The target is the UPF0235 protein KKH43_03895.

Target sequence: MSKDTSALIISVTVIPRAKKQEVIPLSETQYKVKVHDAPEKGKANKEVVRLLADYFKVNKRNVRIVKGETGRSKIVEVHQ

Starting minibinder: SIARLRRRLRRYKPEFVEILRRYGSRRQALVYIHFRLNQLIEQEGEELTDAEFEAITQEILAEVVAAAAQ

This is the structural model for those sequences.
Amino acid sequence: MSKDTSALIISVTVIPRAKKQEVIPLSETQYKVKVHDAPEKGKANKEVVRLLADYFKVNKRNVRIVKGETGRSKIVEVHQ
Amino acid sequence: SIARLRRRLRRYKPEFVEILRRYGSRRQALVYIHFRLNQLIEQEGEELTDAEFEAITQEILAEVVAAAAQ
């Protein structure tokens, strides 16, 4: 009877060049992620994955950017 | 300008309302709508502060949610 709901899907807005790196939940589905890095290819994304993994207490391999890899707006899948 | 951006974003509201009404998962619809709004703002609003970006996103999202409930 129970559904498998281990995958969490969220919308993420990345704030680059931040003084402090942090994950800010805005709602059940919306998160803001502040990173030190400039919005250069790949570097900001690696930090976004790391920060979200730490926030949700999961391994980095369980955090995946599924849309918006090249932009500030992203859809992220988190397996808990 | 912000006024022009709001007008452009509101043109997408009927599409977003339909998505929110038709999806079996309200949660997944909201994730997609929020993502699309932010993409549209990023494409248009190179002059916005982060606070303005967030405020406009939340304003339009609230309008979509309210319209879908009617």
């Amino acid at each position: 009877m129970s559904k498998d709901t281990s995958a969490l899907i969220i919308s993420v807005t990345v704030i680059p060049r931040a003084k402090k790196q942090e994950v800010i939940p805005l709602s059940e589905t919306q998160y803001k992620v502040k990173v030190h890095d400039a919005p250069e290819k790949g570097k900001a994304n690696k930090e976004v994955v790391r920060l979200l993994a730490d926030y949700f207490k999961v391994n980095k391999r369980n955090v995946r950017i599924v849309k918006g890899e090249t932009g500030r707006s992203k859809i992220v899948e988190v397996h808990q | 300008s912000i006024a022009r951006l709001r007008r452009r974003l509101r043109r997408y509201k009927p599409e977003f309302v339909e998505i929110l009404r038709r999806y079996g998962s309200r949660r997944q619809a909201l994730v997609y709508i929020h993502f699309r709004l932010n993409q549209l703002i990023e494409q248009e609003g190179e002059e916005l502060t982060d606070a303005e970006f967030e405020a406009i996103t939340q304003e339009i999202l609230a309008e979509v949610v309210a319209a879908a409930a009617q």

All structures and binding effects here are computed predictions, not measurements.

## Mutant 1: positions 31 and 58

Val31→Leu with Gln58→Glu is a large predicted loss for binding against the starting design, our first reference. Val31, on the binder's second helix, nestles among target Ile9, Ile10, Ser11, Thr29 and Ile75, while Gln58, on the third helix, hydrogen-bonds to target Gln30. The mutant cannot be placed reliably on the target. Leucine may be too long for so enclosed a site, but the new charge at 58 could also contribute.

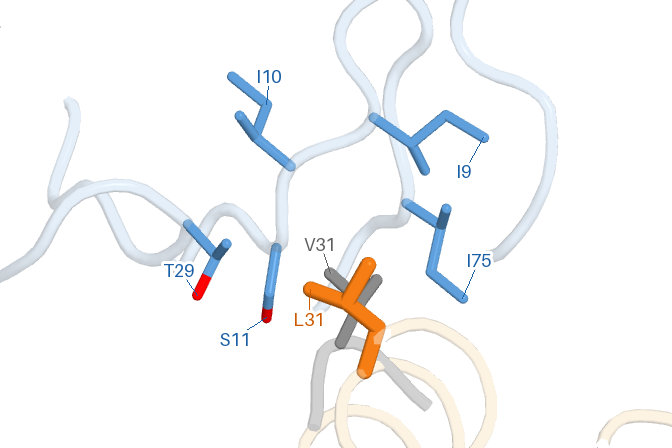
Val31→Leu, with the old side chain gray, the new one orange, and target Ile9, Ile10, Ser11, Thr29 and Ile75 blue. Each close-up shows one of several predicted models, with close polar atoms joined by dashes; the discussion ignores those that don't recur across predictions.

## Mutant 2: positions 34, 39 and 42

With His34→Gln, Gln39→Lys and Glu42→Asp in place, the binder is predicted to outbind the reference by a wide margin. Gln34 still lies against target Ser11 but hydrogen-bonds to Thr29, where histidine bonds to Ser11 itself. Asp42 turns simple packing against target Arg72 into a salt bridge, and residue 39 only grazes target Ser73 either way.

Elsewhere, the second helix gains packing against target Ile9 and Lys67, while the third gives up contacts with Ile15, Gln30 and Lys32. I suspect the second helix seats better, though no single swap can take the credit. This mutant becomes the reference.

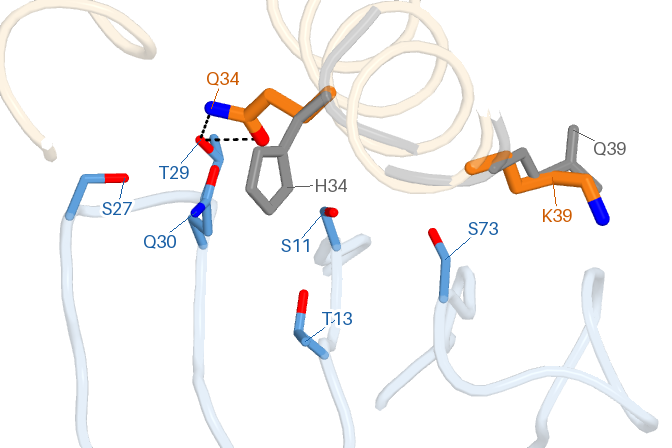
His34→Gln and Gln39→Lys, with target Ser11, Thr29, Gln30 and Ser73.

## Mutant 3: positions 32, 39 and 53

Putting Tyr32→Asp, Lys39→Val and Phe53→Tyr in the binder greatly weakens modelled binding. Tyr32 covers target Lys67 and Ile75, whereas neither Asp32 nor Val39 finds a lasting partner. Phe53 rests on target Gln30, but Tyr53 merely brushes Thr13 and Arg72. The binder also loses hydrogen bonds to target Thr29 and Ser73. A ring at 32 may serve the lysine's long aliphatic stem better than a short acid does, though the three effects are entangled.

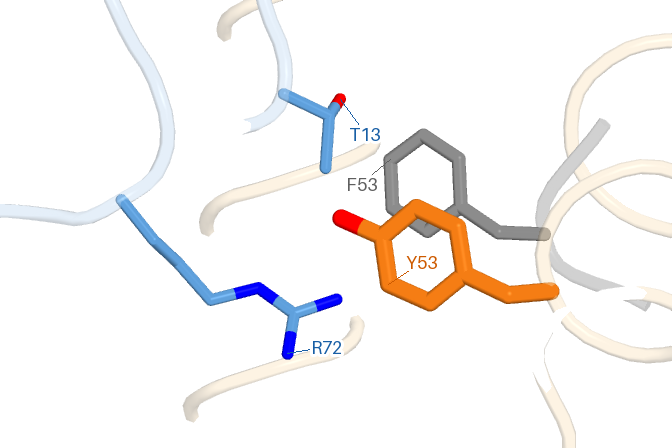
Phe53→Tyr near target Thr13 and Arg72, with the old binder laid onto the new pose.

## Mutant 4: positions 27, 30 and 53

Should Arg27→Gln, Leu30→Ile and Phe53→Met be made, recognition of the target is expected to deteriorate sharply. Arg27 lies along target Leu8, Ile9 and Thr29 and hydrogen-bonds to the backbone of Ile9 and Glu28. Glutamine, shorter and with fewer donors, keeps only the Thr29 contact. Met53 scarcely reaches target Gln30, and residue 30 stays at the fringe of Thr29, so the swaps at 27 and 53 are the likelier causes.

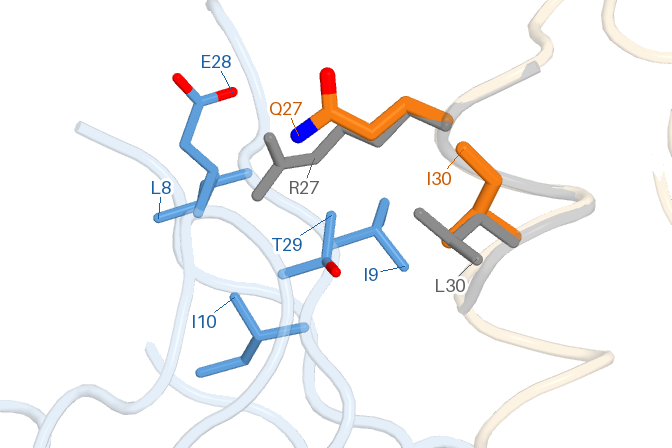
Arg27→Gln and Leu30→Ile, with target Leu8, Ile9, Glu28 and Thr29.

## Mutant 5: positions 34 and 39

With Gln34→Asn and Lys39→Gln, predicted binding weakens greatly. One methylene shorter, Asn34 hydrogen-bonds to target Ser11 and Gln30 instead of Thr29, while residue 39 still skims Ser73. Binder Asp50 gains salt bridges to target Lys32 and Lys34, but binder Arg27 and Gln28 stop packing against target Ile9. The added polar contacts apparently do not make up for those given up.

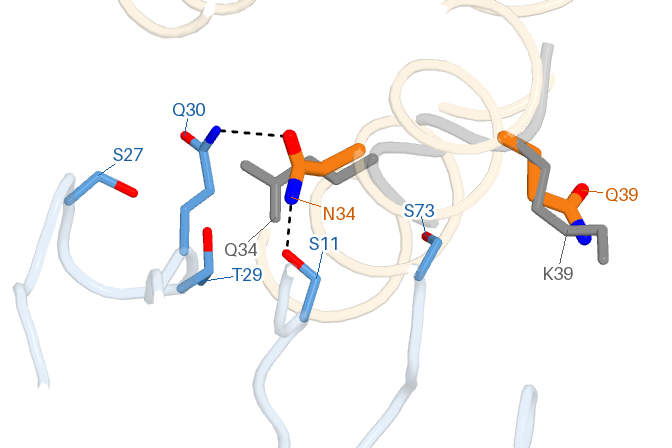
Gln34→Asn and Lys39→Gln, with target Ser11, Thr29, Gln30 and Ser73.

## Mutant 6: positions 34 and 35

Gln34→Tyr with Phe35→Gln is a heavy loss for computed binding. Phe35 spreads across target Lys67, Gly68, Ser73, Lys74 and Ile75, with a backbone hydrogen bond to Ser73. No trustworthy complex emerges for the mutant, so I can only infer that a polar amide replaces that broad ring poorly, or that tyrosine is too bulky where Gln34 meets target Thr29.

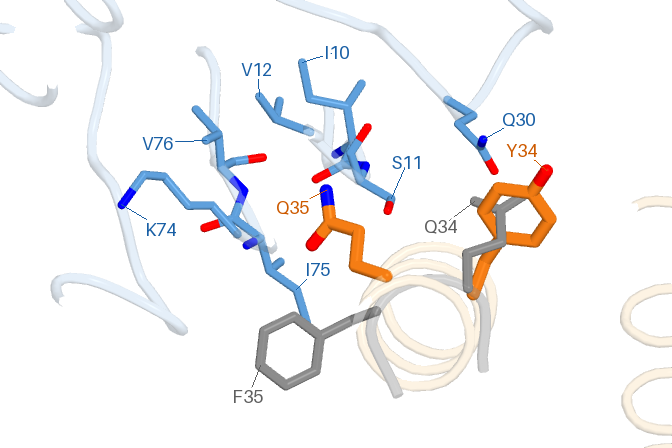
Phe35→Gln and Gln34→Tyr laid onto the earlier design's pose, with target Ser11, Gln30, Lys74 and Ile75.

## Mutant 7: positions 35 and 53

With Phe35→Met and Phe53→Ala in place, the modelled binder falls far short of the reference. Met35 keeps most of the ring's neighbours but loses target Gly68 and the backbone bond to Ser73. Ala53 no longer reaches target Gln30, which picks up a hydrogen bond from binder Asn38. Hydrophobic character alone seems insufficient, although either missing ring could be responsible.

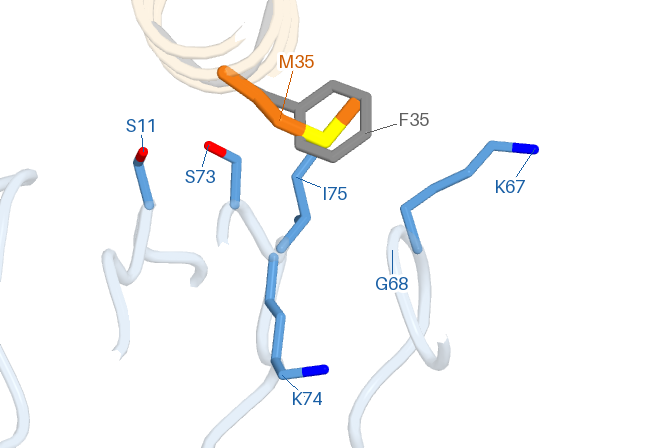
Phe35→Met, with target Lys67, Gly68, Ser73, Lys74 and Ile75.

## Mutant 8: positions 27 and 34

Introducing Arg27→His and Gln34→Glu markedly weakens predicted binding. His27 holds the backbone of target Ile9 but not that of Glu28, and no longer packs against Leu8 or Ile9. Glu34 preserves the bond to target Thr29, yet may pay to desolvate its charge. Binder Tyr32 and Phe53 also come off target Ile75 and Gln30, respectively, and a salt bridge from binder Glu54 to target Lys32 does not rescue the mutant.

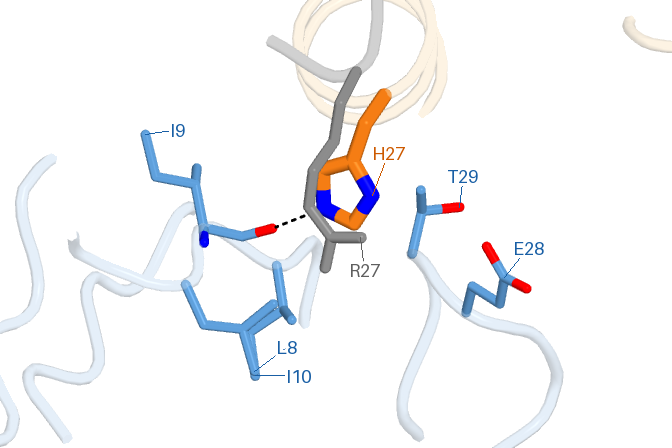
Arg27→His, with target Leu8, Ile9, Glu28 and Thr29.

## Mutant 9: positions 38, 39 and 42

Should the binder take Asn38→Leu, Lys39→Tyr and Asp42→Gln, predicted recognition will deteriorate severely. In the reference, Asn38 hydrogen-bonds to target Thr13 and Asp42 pairs with target Arg72. The mutant's placement is too uncertain to read, but a leucine side chain cannot hydrogen-bond and glutamine cannot form a salt bridge. Those are plausible costs, while the tyrosine's part is unknown.

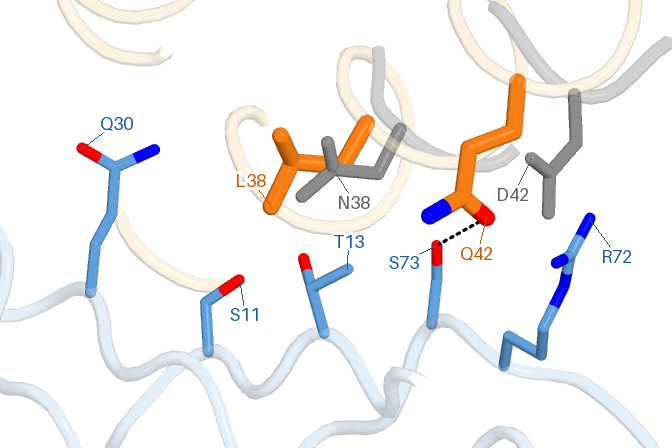
Asn38→Leu and Asp42→Gln, with target Thr13, Gln30, Arg72 and Ser73.

## Mutant 10: positions 26, 28 and 36

With Arg26→Glu, Gln28→Leu and Arg36→Tyr, predicted binding improves. Leu28 keeps glutamine's contact with target Ile9 and adds Met1. Tyr36 settles against target Lys67, where arginine has no stable contact, and residue 26 stays off the interface.

Although binder Arg27 loses its packing on target Ile9, the chemistry is sensible: leucine suits a nonpolar neighbour, and tyrosine removes a positive charge near a lysine. Any of the three swaps may contribute, and all pass into the new reference.

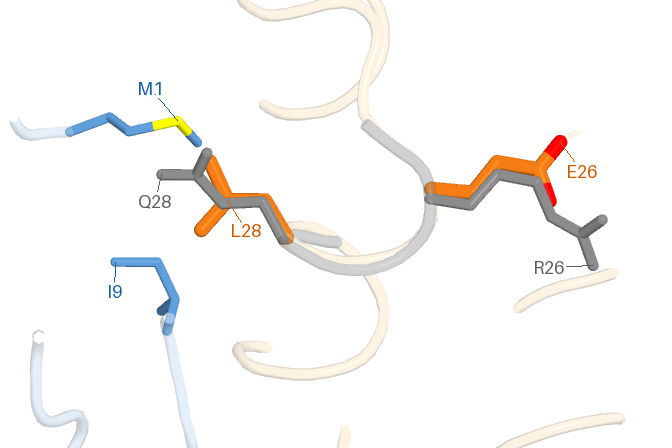
Gln28→Leu and Arg26→Glu, with target Met1 and Ile9.

## Mutant 11: positions 34, 35 and 42

The combination of Gln34→His, Phe35→Gln and Asp42→Gln is a major predicted loss for binding. It replaces the hydrogen-bond partner of target Thr29, the ring against Ile75 and the counter-charge to Arg72, and yields no dependable binding mode. As in mutant 6, glutamine at 35 is suspect, but again it comes with other swaps.

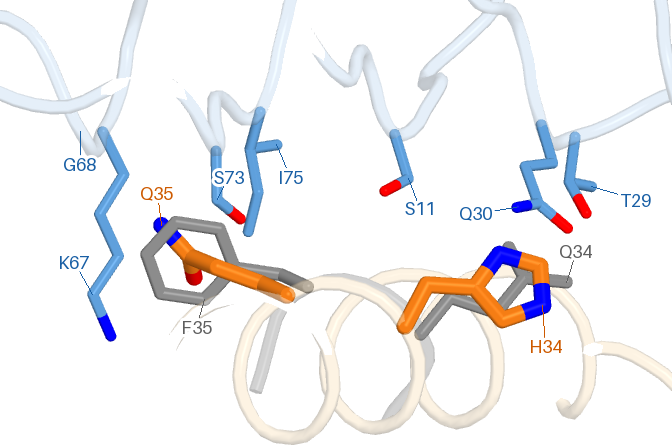
Phe35→Gln and Gln34→His, with target Ser11, Thr29, Lys67, Ser73 and Ile75.

## Mutant 12: positions 30, 36 and 42

With Leu30→Ile, Tyr36→Phe and Asp42→His in place, the binder is predicted to roughly match the reference. Ile30 sits more fully against target Thr29, and Phe36 still covers Lys67, suggesting that the hydroxyl is dispensable. His42 trades the salt bridge with target Arg72 for a hydrogen bond and packing, so an acid may not be essential there. Small effects could also be cancelling, and these swaps are not kept.

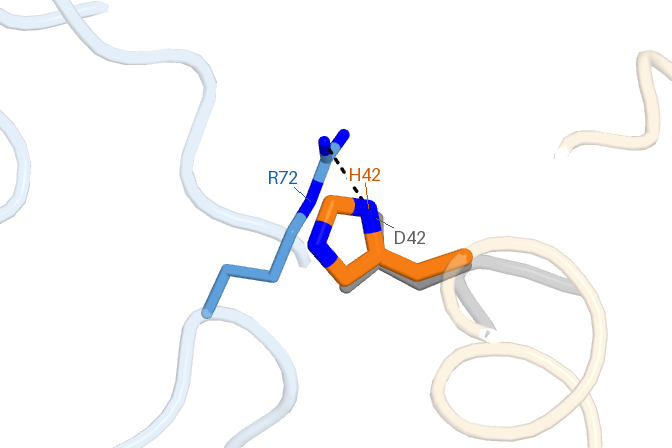
Asp42→His beside target Arg72.

## Mutant 13: positions 27, 35 and 53

Building Arg27→Val, Phe35→Thr and Phe53→His into the binder drastically weakens computed binding. There is no convincing docked arrangement to inspect. Valine cannot reproduce arginine's bond to the backbone of target Ile9, threonine is small for the patch around Ile75, and histidine offers Gln30 a smaller, more polar ring. Several supports probably go at once.

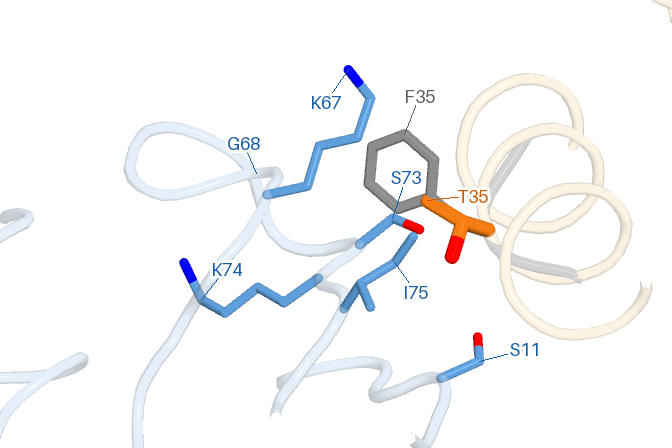
Phe35→Thr laid onto the earlier design's pose, with target Lys67, Gly68, Ser73, Lys74 and Ile75.

## Mutant 14: positions 17 and 54

Should Val17→Ala and Glu54→Leu be made, recognition of the target is expected to improve. Residue 17, on the first helix, has no persistent target contact before or after. Glu54 has none in the reference either, and Leu54 only brushes target Leu26 and Ser27, so direct contacts hardly explain the gain.

A subtle resettling may be involved, since binder Gln34 now packs against target Thr29, Asn38 bonds to target Gln30, and Asp50 leans on target Leu26. Both swaps enter the reference.

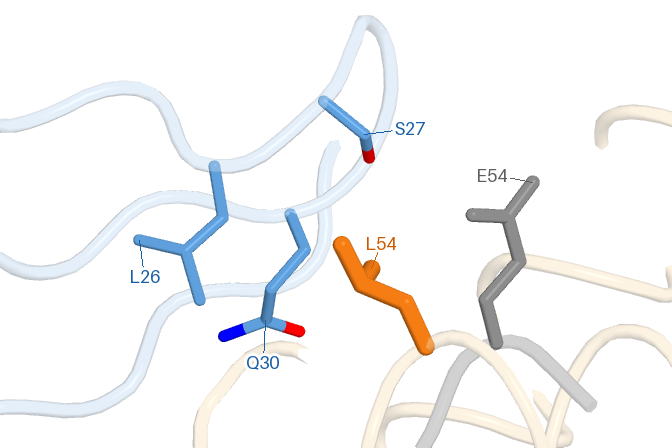
Glu54→Leu, with target Leu26, Ser27 and Gln30.

## Mutant 15: positions 30, 34 and 39

With Leu30→Met, Gln34→Lys and Lys39→Gly, modelled binding weakens steeply. Lys34 hydrogen-bonds to target Ser27 as well as Thr29, and residues 30 and 39 remain marginal. However, binder Tyr32, Asn38 and Asp50 lose their respective contacts with target Lys67, Gln30 and Leu26. The long, charged lysine may shift the binder, or glycine may destabilize its helix.

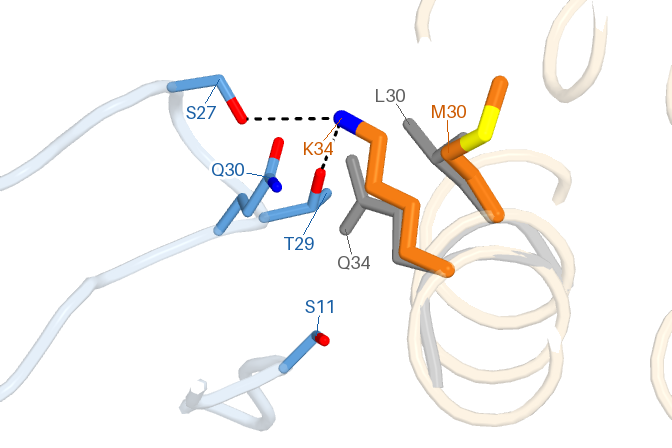
Gln34→Lys and Leu30→Met, with target Ser11, Ser27, Thr29 and Gln30.

## Mutant 16: positions 30, 31 and 36

Leu30→Tyr with Val31→Asn and Tyr36→Trp is a large loss for predicted binding, and leaves the binder's position unresolved. Asparagine would bury a polar amide where Val31 meets target Ile9, Ile10 and Ile75, which is probably costly. Leu30 and Tyr36 make only glancing contact with target Thr29 and Lys67 in the reference, but their bulkier replacements might also interfere.

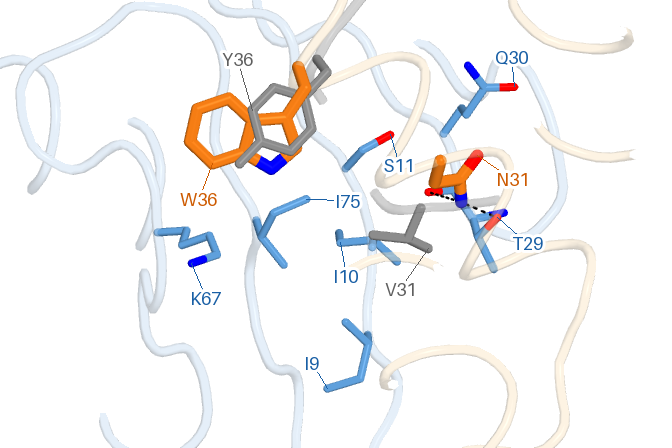
Val31→Asn and Tyr36→Trp, with target Ile9, Ile10, Thr29, Lys67 and Ile75.

## What the target wants

The best design is mutant 14, predicted to bind far better than the start and with a confidently modelled interface. It carries Val17→Ala, Arg26→Glu, Gln28→Leu, His34→Gln, Arg36→Tyr, Gln39→Lys, Glu42→Asp and Glu54→Leu.

Final sequence: SIARLRRRLRRYKPEFAEILRRYGSERLALVYIQFYLNKLIDQEGEELTDAEFLAITQEILAEVVAAAAQ

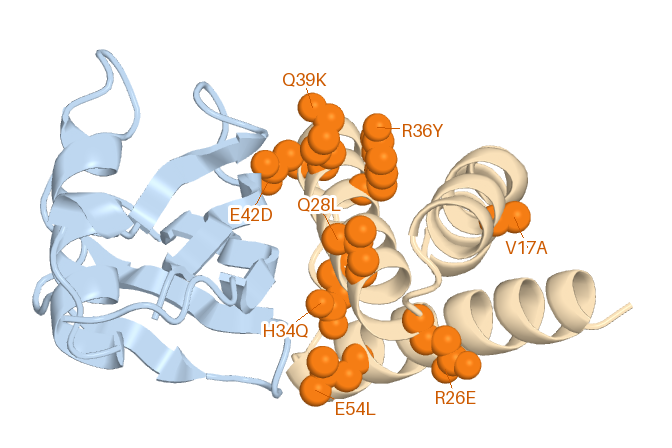
The whole final complex, with the target pale blue, the binder pale orange, and side chains that differ from the start as orange spheres.

Because every mutant combines swaps, preferences at single positions are inferences. The predictions favor a helix laid against the target's strands, centred on a compact valine at 31 and a phenylalanine at 35, both touching target Ile75. Around these they favor leucine at 28 against target Ile9, aromatic rings at 32 and perhaps 36 near target Lys67, and phenylalanine at 53 on target Gln30.

The favored polar residues are arginine at 27 for the target's Ile9 and Glu28 backbone, glutamine at 34 for Thr29, and asparagine at 38 for Thr13 and Gln30. Position 42 does well with a partner for target Arg72, either aspartate or apparently histidine.

The predictions argue against enlarging residue 31 or making it polar, removing the rings at 32, 35 or 53, shortening Arg27, or changing the length or charge of Gln34. Once that core is set, they favor leaving it intact and adjusting its margins, as with leucine at 28 and 54.